# Fitting a nanobody to a STAS domain-containing protein

How do you grip a surface that is both positively charged and greasy? Our site, on a STAS domain-containing protein from an unclassified Armatimonadota bacterium, mixes arginines and a lysine with leucines and a valine. Charged groups need partners or water, while hydrocarbon prefers to be covered, and our nanobody has to accommodate both.

Every structure and binding outcome here comes from computation, with nothing measured.

Here is the target: MSRQGDSCFEIRLRNAEGIPIVQVVGNMTRAALKTVRLILERLASAGHYHVVLNIERVHNINWKLLTGLAGAVRSIRQHYGVVDLVPSRENVQELLQADRIGRLFRISLSERHAISRIKKLPRPPDKVSDTSARLK

And here is the starting nanobody: QVQLVESGGGLVQVGGSLRLSCVVSGSYFSLSEVGWYRQAPGKRREMVADIDDADDTTYAGSVKGRFTISRDNAKKTSYLQMNNVKPEDTGVYYCRLDEFGEYWGQGTQVTVSS

The predicted pose of the binder on its target:
């Protein structure tokens, strides 16, 4: 958990059924966003391309700040992955109306539903096996 | 406020067909998972069919090939087409919605007669 200046936020990294969940609690500050971006980049480097970003407990979301994750999210999508955004009921309308958010994220209305949708996706191939297959 | 209203239940002959409807209000329906459950007298409520926001469907083994779930997002309505009904299909059929929590309708009775 990290505290910076006048804003409090907590980032919890969880795993559900093999799926990484990045949960933000409190305020989505620029510091929180920077931390989320770094976590997404590390997950992608480790071969995790199906990620849940849970913001159910984020108050007063500014969707324009979420676009700061665009680079990390596009990198995941280039590997046929997804970042599944789970908002609160309070914030969902603003996020649904923001076209840039819809182009970056898939939106699920519960963490359970996000996990269920991810489990239906094809798993990424083993990088070692994939390399051997390409040499045929 | 999210509300689910089932309709279309009633008496149907063995081997016949019936179409159930569930109209949903107060929801982000197109992003939700919606399903149909049923409860026979003296038995637990069981899943019958489910359809997610990408139109992926799941069916109980006992109804595969006979029942079809569908959705119309413009009308915020889910349908359960019941074909070739059997006596064991008798029960109260409930609509279920998953968005920011779980919501249920009050149910509609289906009675299969010989």
């Amino acid at each position: 958990m990290s505290r910076q200046g006048d804003s409090c936020f907590e980032i919890r990294l969880r795993n559900a059924e093999g799926i990484p969940i990045v949960q933000v609690v409190g305020n989505m500050t620029r510091a929180a966003l920077k931390t989320v971006r770094l976590i997404l980049e590390r997950l992608a480097s480790a071969g995790h391309y199906h990620v849940v970003l849970n913001i159910e407990r984020v108050h007063n979301i500014n969707w324009k700040l979420l676009t700061g994750l665009a680079g990390a999210v596009r990198s995941i999508r280039q590997h046929y992955g997804v970042v599944d955004l789970v908002p609160s009921r309070e914030n969902v309308q603003e996020l649904l109306q923001a076209d840039r958010i819809g182009r970056l994220f898939r939106i699920s209305l519960s963490e359970r539903h996000a996990i269920s949708r991810i489990k239906k996706l094809p798993r990424p191939p083993d990088k070692v096996s994939d390399t051997s297959a390409r040499l045929k | 406020q999210v509300q689910l209203v089932e309709s279309g239940g009633g008496l149907v002959q063995v081997g016949g067909s019936l179409r159930l409807s569930c109209v949903v209000s107060g929801s982000y329906f197109s992003l939700s998972e919606v399903g149909w459950y049923r409860q026979a007298p003296g038995k637990r409520r069981e899943m019958v069919a489910d359809i997610d926001d990408a139109d992926d469907t799941t069916y109980a083994g006992s109804v595969k090939g006979r029942f079809t779930i569908s959705r119309d997002n413009a009308k915020k309505t889910s349908y359960l087409q019941m074909n070739n009904v059997k006596p064991e299909d008798t029960g109260v059929y409930y609509c279920r919605l998953d968005e920011f929590g779980e919501y249920w309708g009050q149910g509609t009775q289906v009675t299969v007669s010989s």

Numbering runs sequentially along each chain, without an antibody scheme. Each mutant is built on the best design so far, the working design, and compared with it. All swaps are in the binder.

## F100L

We begin in CDR3, where the binder's F100 rests against target S88, R89, V92 and L109 and makes a backbone hydrogen bond with L109. With leucine there, predicted binding is sharply reduced, and no reliable pose emerges. Leucine is hydrophobic too, so the broad, flat ring probably matters.

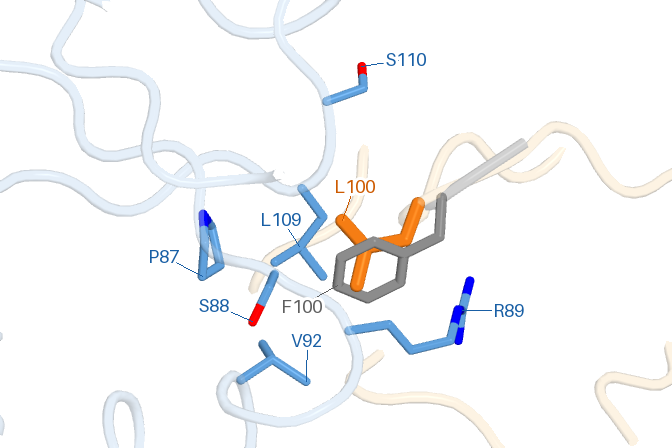
F100L near target R89, V92 and L109, with the old side chain gray, the new one orange and target residues blue. Throughout, dashed lines are the polar contacts of just the one model drawn; the text goes by what most predictions agree on, which may be fewer bonds.

## D52W and D53Q

In CDR2, D52 forms a salt bridge with target K120, and D53 another with target R117. Make them tryptophan and glutamine, and the mutant scores below the working design. Its placement is uncertain. Lost charge or added bulk could be responsible, and we cannot separate the swaps.

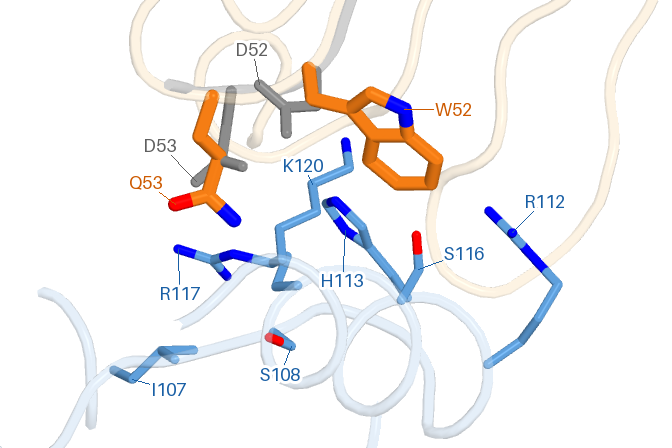
D52W and D53Q, laid onto the earlier pose, near target H113, R117 and K120.

## F100Y

Tyrosine keeps the ring that F100 lays against target S88, R89, V92 and L109, and adds a hydroxyl. Predicted affinity is much lower, with no dependable pose. Perhaps this particular arrangement offers the hydroxyl neither room nor a partner.

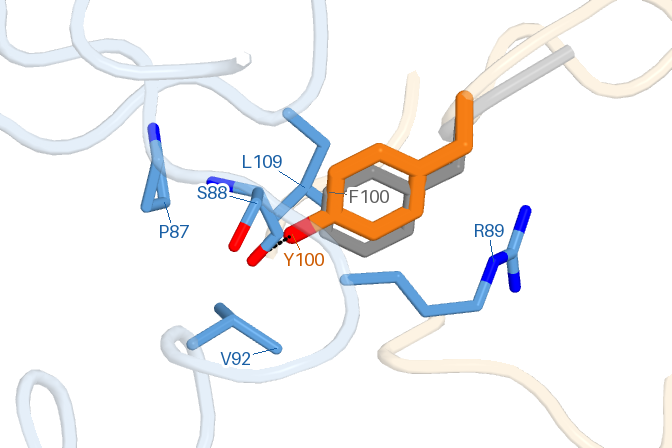
F100Y beside target S88, R89, V92 and L109.

## D52Y

Now D52, the partner of target K120, changes on its own to tyrosine. Predicted binding is reduced, and the complex is again uncertain. A large ring may be a poor exchange for the salt bridge.

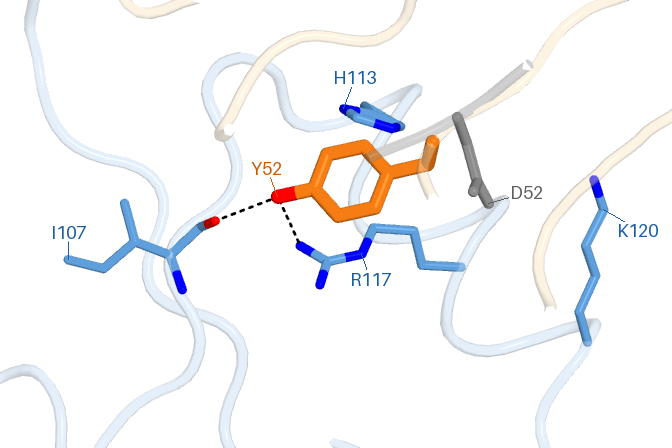
D52Y near target H113, R117 and K120.

## D52L and D98E

This mutant puts leucine in place of the aspartate paired with target K120. It also lengthens CDR3's D98, which pairs with target R112, to glutamate. Predicted binding is improved, and both swaps go into the working design.

L52 lies against target H113 and R117, while E98 keeps the R112 bridge and also reaches H113. Binder E99 loses its bridge to target R89, and F100's backbone hydrogen bond moves from target L109 to R89. The extra packing plausibly pays for the losses, though neither swap can claim the credit alone.

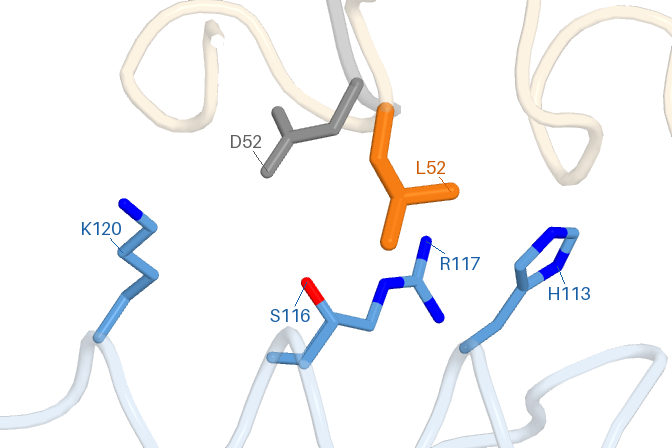
D52L among target H113, S116, R117 and K120.

## T58L

T58, on the flank of CDR2, has no steady contact with the target. The leucine mutant scores far below the working design and cannot be placed with confidence. The contacts offer no explanation.

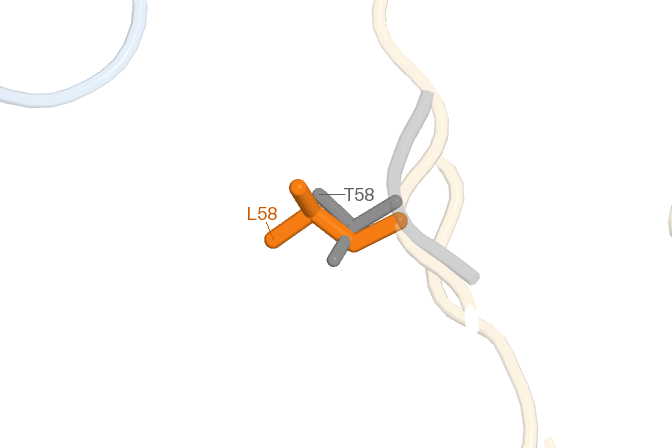
T58L, with no target residue close enough to draw.

## D56T

CDR2's D56 hydrogen-bonds to target S116, and both leans on target K120 and forms a salt bridge with it. With threonine, predicted affinity is higher, so we keep the swap.

T56 retains only the packing against K120. But binder L52 gains a backbone hydrogen bond to target H113 and contact with S116, and binder Y28 settles against target L109, while F100's backbone bond to target R89 goes. Giving up a salt bridge may let the neighbors sit better.

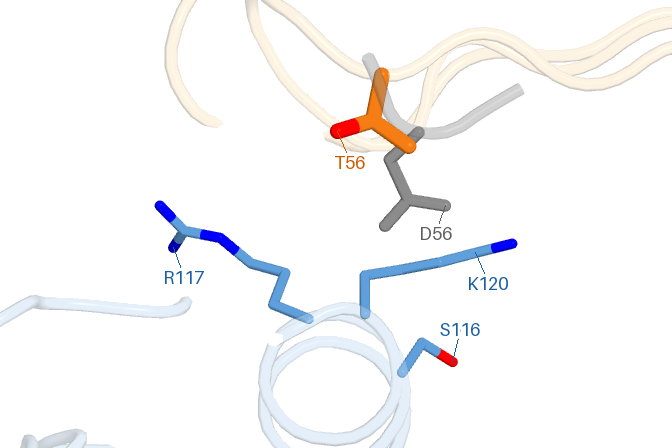
D56T near target S116, R117 and K120.

## E33N

In CDR1, E33 sits against target H113. Swap in the shorter, neutral asparagine, and predicted binding is reduced. N33 still touches H113, but binder L52 loses its packing on target H113 and R117. Glutamate's reach or charge may help hold the neighboring loop in place.

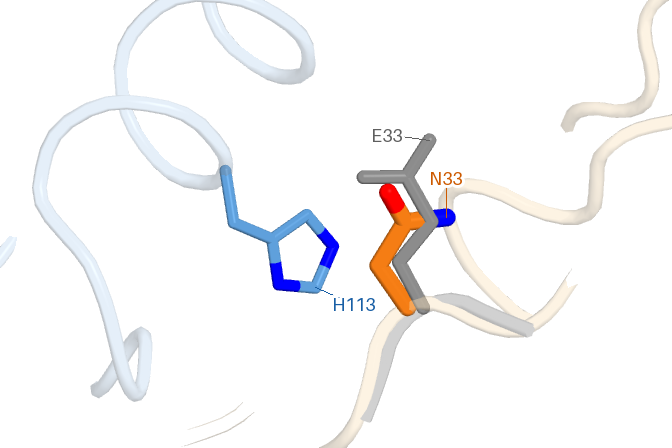
E33N beside target H113.

## G26F and F100W

CDR1's G26, which only grazes target R89, becomes phenylalanine. F100, lying on target S88, R89, V92 and L109, becomes tryptophan. Together they give a much lower predicted affinity.

F26 merely brushes target L109, while W100 covers R89, V92 and L109. New contacts appear elsewhere, but binder Y28 leaves target L109, and binder L52 loses its H113 hydrogen bond and S116 contact. Either ring might be disturbing the fit.

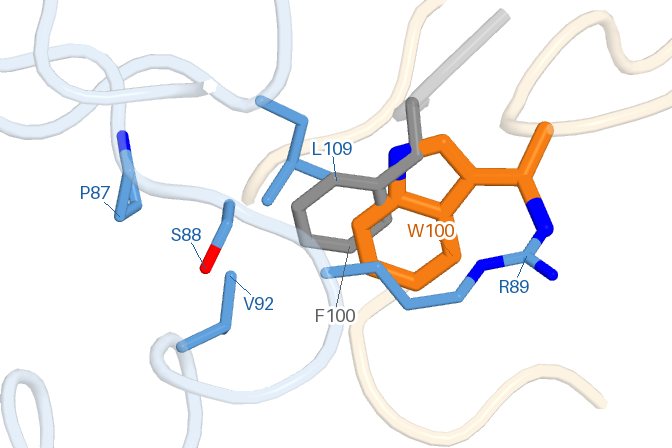
F100W against target R89, V92 and L109.

## Y28L

CDR1's Y28 covers target V92, L96 and L109 and hydrogen-bonds to Q93. With leucine, the mutant scores below the working design. L28 keeps V92 and L96 but misses L109 and cannot bond to Q93 through its side chain. Tyrosine probably suits this patch by spanning the hydrocarbon and reaching its polar edge.

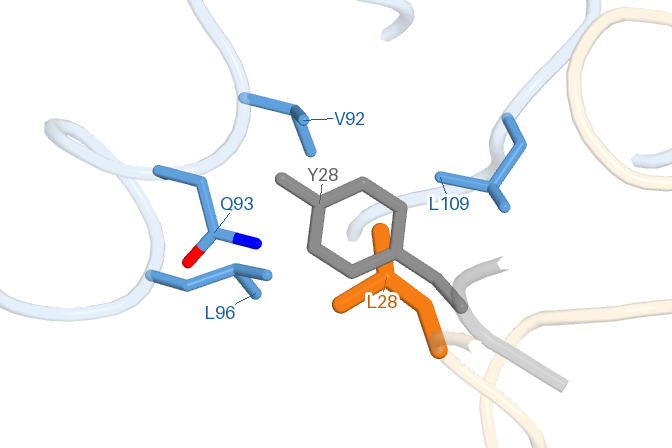
Y28L beside target V92, Q93, L96 and L109.

## D53Y and E99D

Here D53, paired with target R117, becomes tyrosine. CDR3's E99, which in the current model bridges to target R89 and touches L109, shortens to aspartate. Predicted binding is greatly reduced, leaving no trustworthy pose. Removing an acid from so basic a surface is a plausible cause, but the pair cannot establish that.

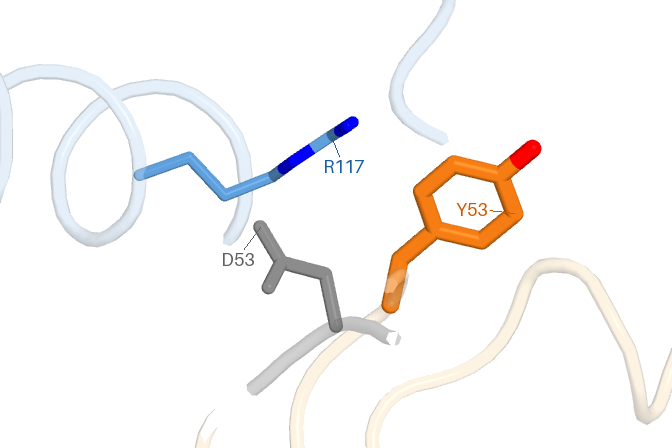
D53Y, laid onto the earlier pose, near target R117.

## D55E and T58L

In CDR2, D55 has no steady target contact, and T58 now just skims target K120. They become glutamate and leucine. This mutant scores above the working design and replaces it.

The pose shifts. E55 forms a salt bridge with target R77, while L58 only brushes K120 and P122. Binder L31 gains packing on target I107 and a backbone hydrogen bond to R117, and binder E33 now hydrogen-bonds to target H113. The hydrogen bonds from binder Y28 to Q93 and binder L52 to H113 drop out.

Glutamate's longer reach may favor the new pose. Remember, though, that T58L alone was costly before D56T, so its effect may depend on its neighbors.

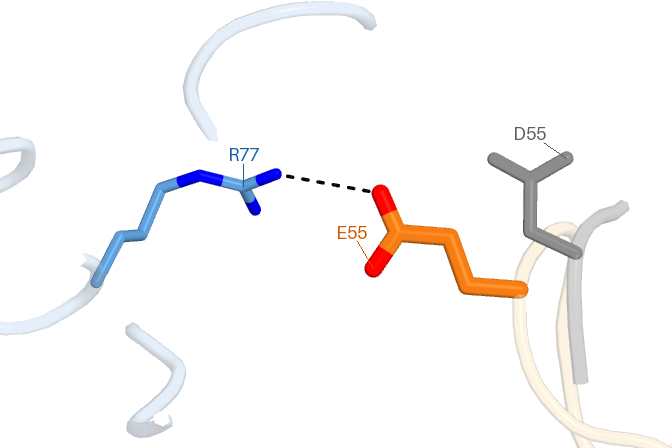
D55E and target R77, with the old binder laid onto the new pose.

## L31K and R96Y

CDR1's L31 nestles against target L96, I107 and L109, with its backbone bonded to R117. The binder's R96, in CDR3, sits near the like charge of target K120. With lysine at 31 and tyrosine at 96, predicted affinity is far lower.

Y96 hardly touches K120. K31 keeps target L96 and the backbone bond but loses I107 and L109, and binder Y28 comes off target V92, L96 and L109. A charge in the hydrophobic patch is the likely problem, although the tyrosine may contribute.

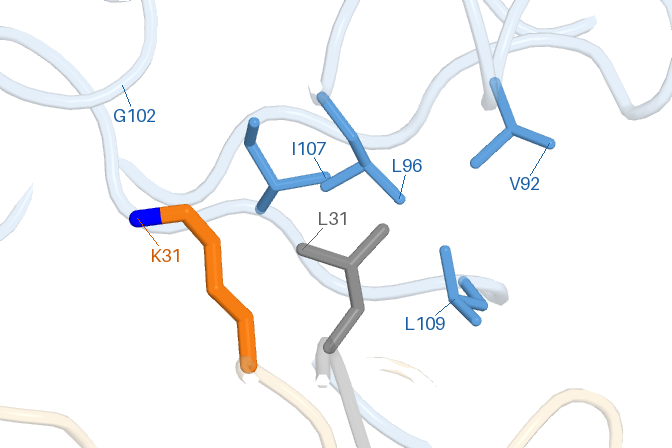
L31K near target V92, L96, I107 and L109.

## L31F and L52F

Next, both leucines become phenylalanine: L31, on target L96, I107 and L109, and L52, which now lies along target R117, K120 and L121. The mutant scores far below the working design, with no convincing pose. One or both spots may be too tight for a ring, consistent with the earlier aromatics at 52.

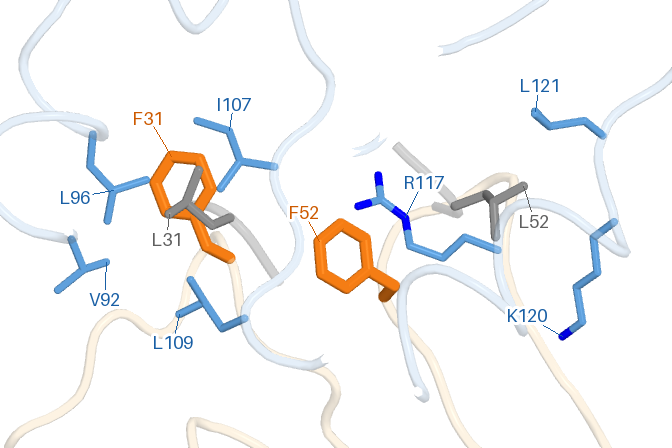
L31F and L52F near target L96, I107, L109, R117, K120 and L121.

## F100Y in the shifted pose

F100 now rests on just R89 and L109 of the target, and again becomes tyrosine. Predicted binding is essentially unchanged, and the working design keeps phenylalanine.

Y100 makes the same contacts. Binder E99 gains a backbone hydrogen bond to target S110, while L31 loses its own to target R117. The shifted pose may leave space for a hydroxyl that the starting design did not tolerate.

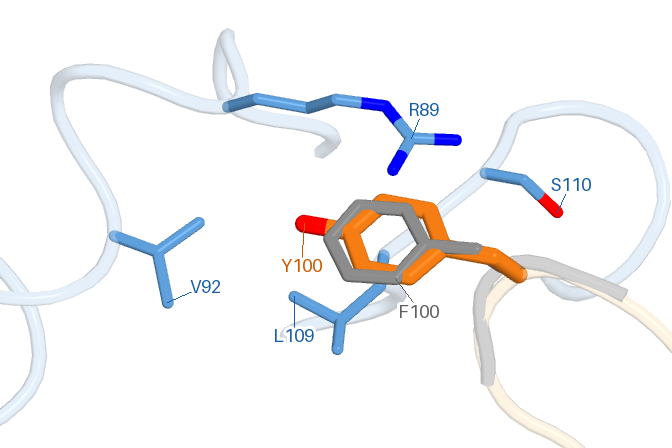
F100Y near target R89, V92, L109 and S110.

## E99D

E99, now simply touching target L109, is shortened to aspartate with no accompanying swap. Predicted affinity is higher, and D99 joins the working design. It touches the same L109, so the contacts do not explain the gain. The result points toward D53Y in the earlier pair, though the pose has changed since.

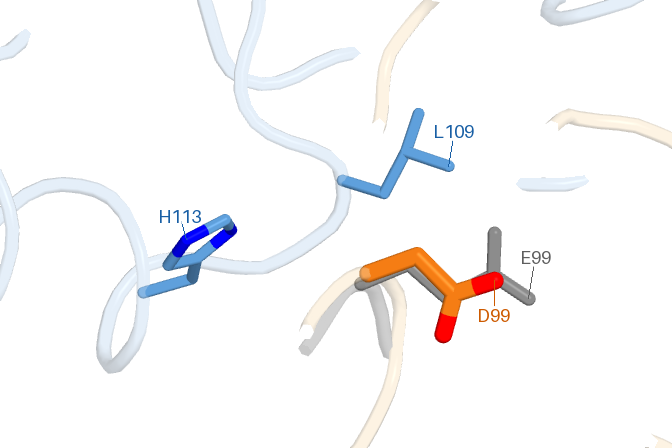
E99D near target L109 and H113.

## D99S

Serine takes away the charge of D99, which lies against target L109. Predicted binding is reduced. S99 only grazes target L109, S110 and H113. Binder E98 gains a salt bridge with target R112, but L31 loses its backbone bond to target R117. Aspartate may offer a better mix of size and charge.

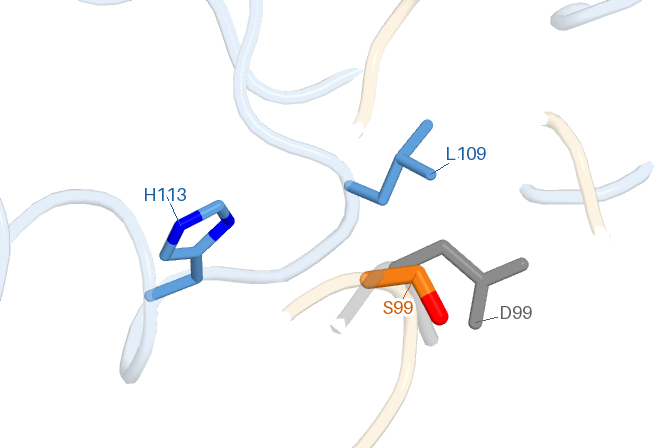
D99S near target L109 and H113.

## S32E and E33D

In CDR1, S32 lightly touches target R117, while E33 hydrogen-bonds to target H113, lies against R117 and bridges to K120. Make them glutamate and aspartate, and the mutant scores far below the working design, with no reliable pose. D33 may fall short of its partners, or E32 may crowd the interface.

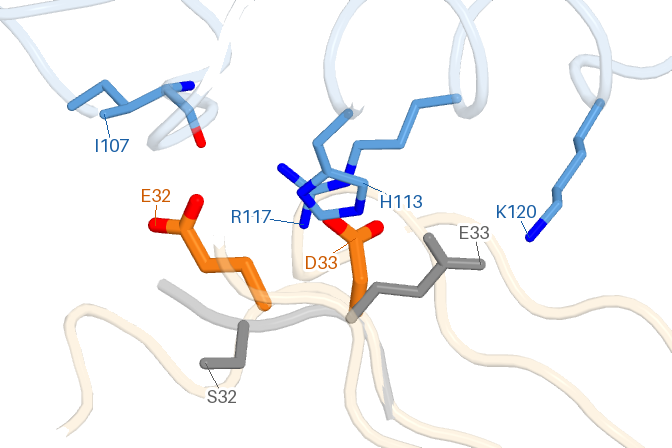
S32E and E33D, laid onto the earlier pose, near target I107, H113, R117 and K120.

## What this target wants

The best design carries D52L, D55E, D56T, T58L, D98E and E99D. It scores far above the start, with a confidently predicted interface.

Its sequence is: QVQLVESGGGLVQVGGSLRLSCVVSGSYFSLSEVGWYRQAPGKRREMVADILDAETTLYAGSVKGRFTISRDNAKKTSYLQMNNVKPEDTGVYYCRLEDFGEYWGQGTQVTVSS

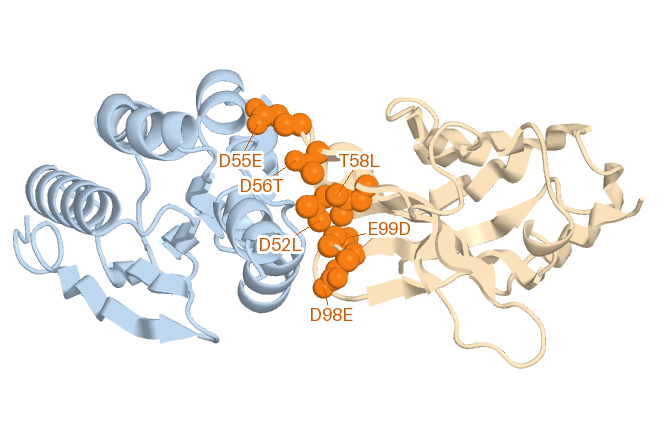
The final complex, with the target pale blue, the binder pale orange and side chains that differ from the start as orange spheres.

The predictions favor a well-fitted hydrophobic cover. Binder Y28 spans target V92, L96 and L109 and, in the final model, again bonds to Q93. Binder L31 fits against target L96, I107 and L109, and a phenyl ring at binder position 100 rests on target R89 and L109. Binder L52 lies along target R117, K120 and L121, with T56 touching target P122.

Around that, they favor acids of the right length. Binder E33 and D50 pair with target K120, D53 with target R106, and E55 with target R77. In CDR3, E98 lies on target H113, and the shorter D99 on target L109.

The predictions argue against leucine at binder positions 28 or 100, aromatics at 52, asparagine at 33 and serine at 99. Lysine or phenylalanine at 31, tryptophan at 100 and loss of the acid at 53 are also suspect, though tested only in pairs. And they favor judging each swap in its current setting, since the same side chain can fare differently once its neighbors or the pose have changed.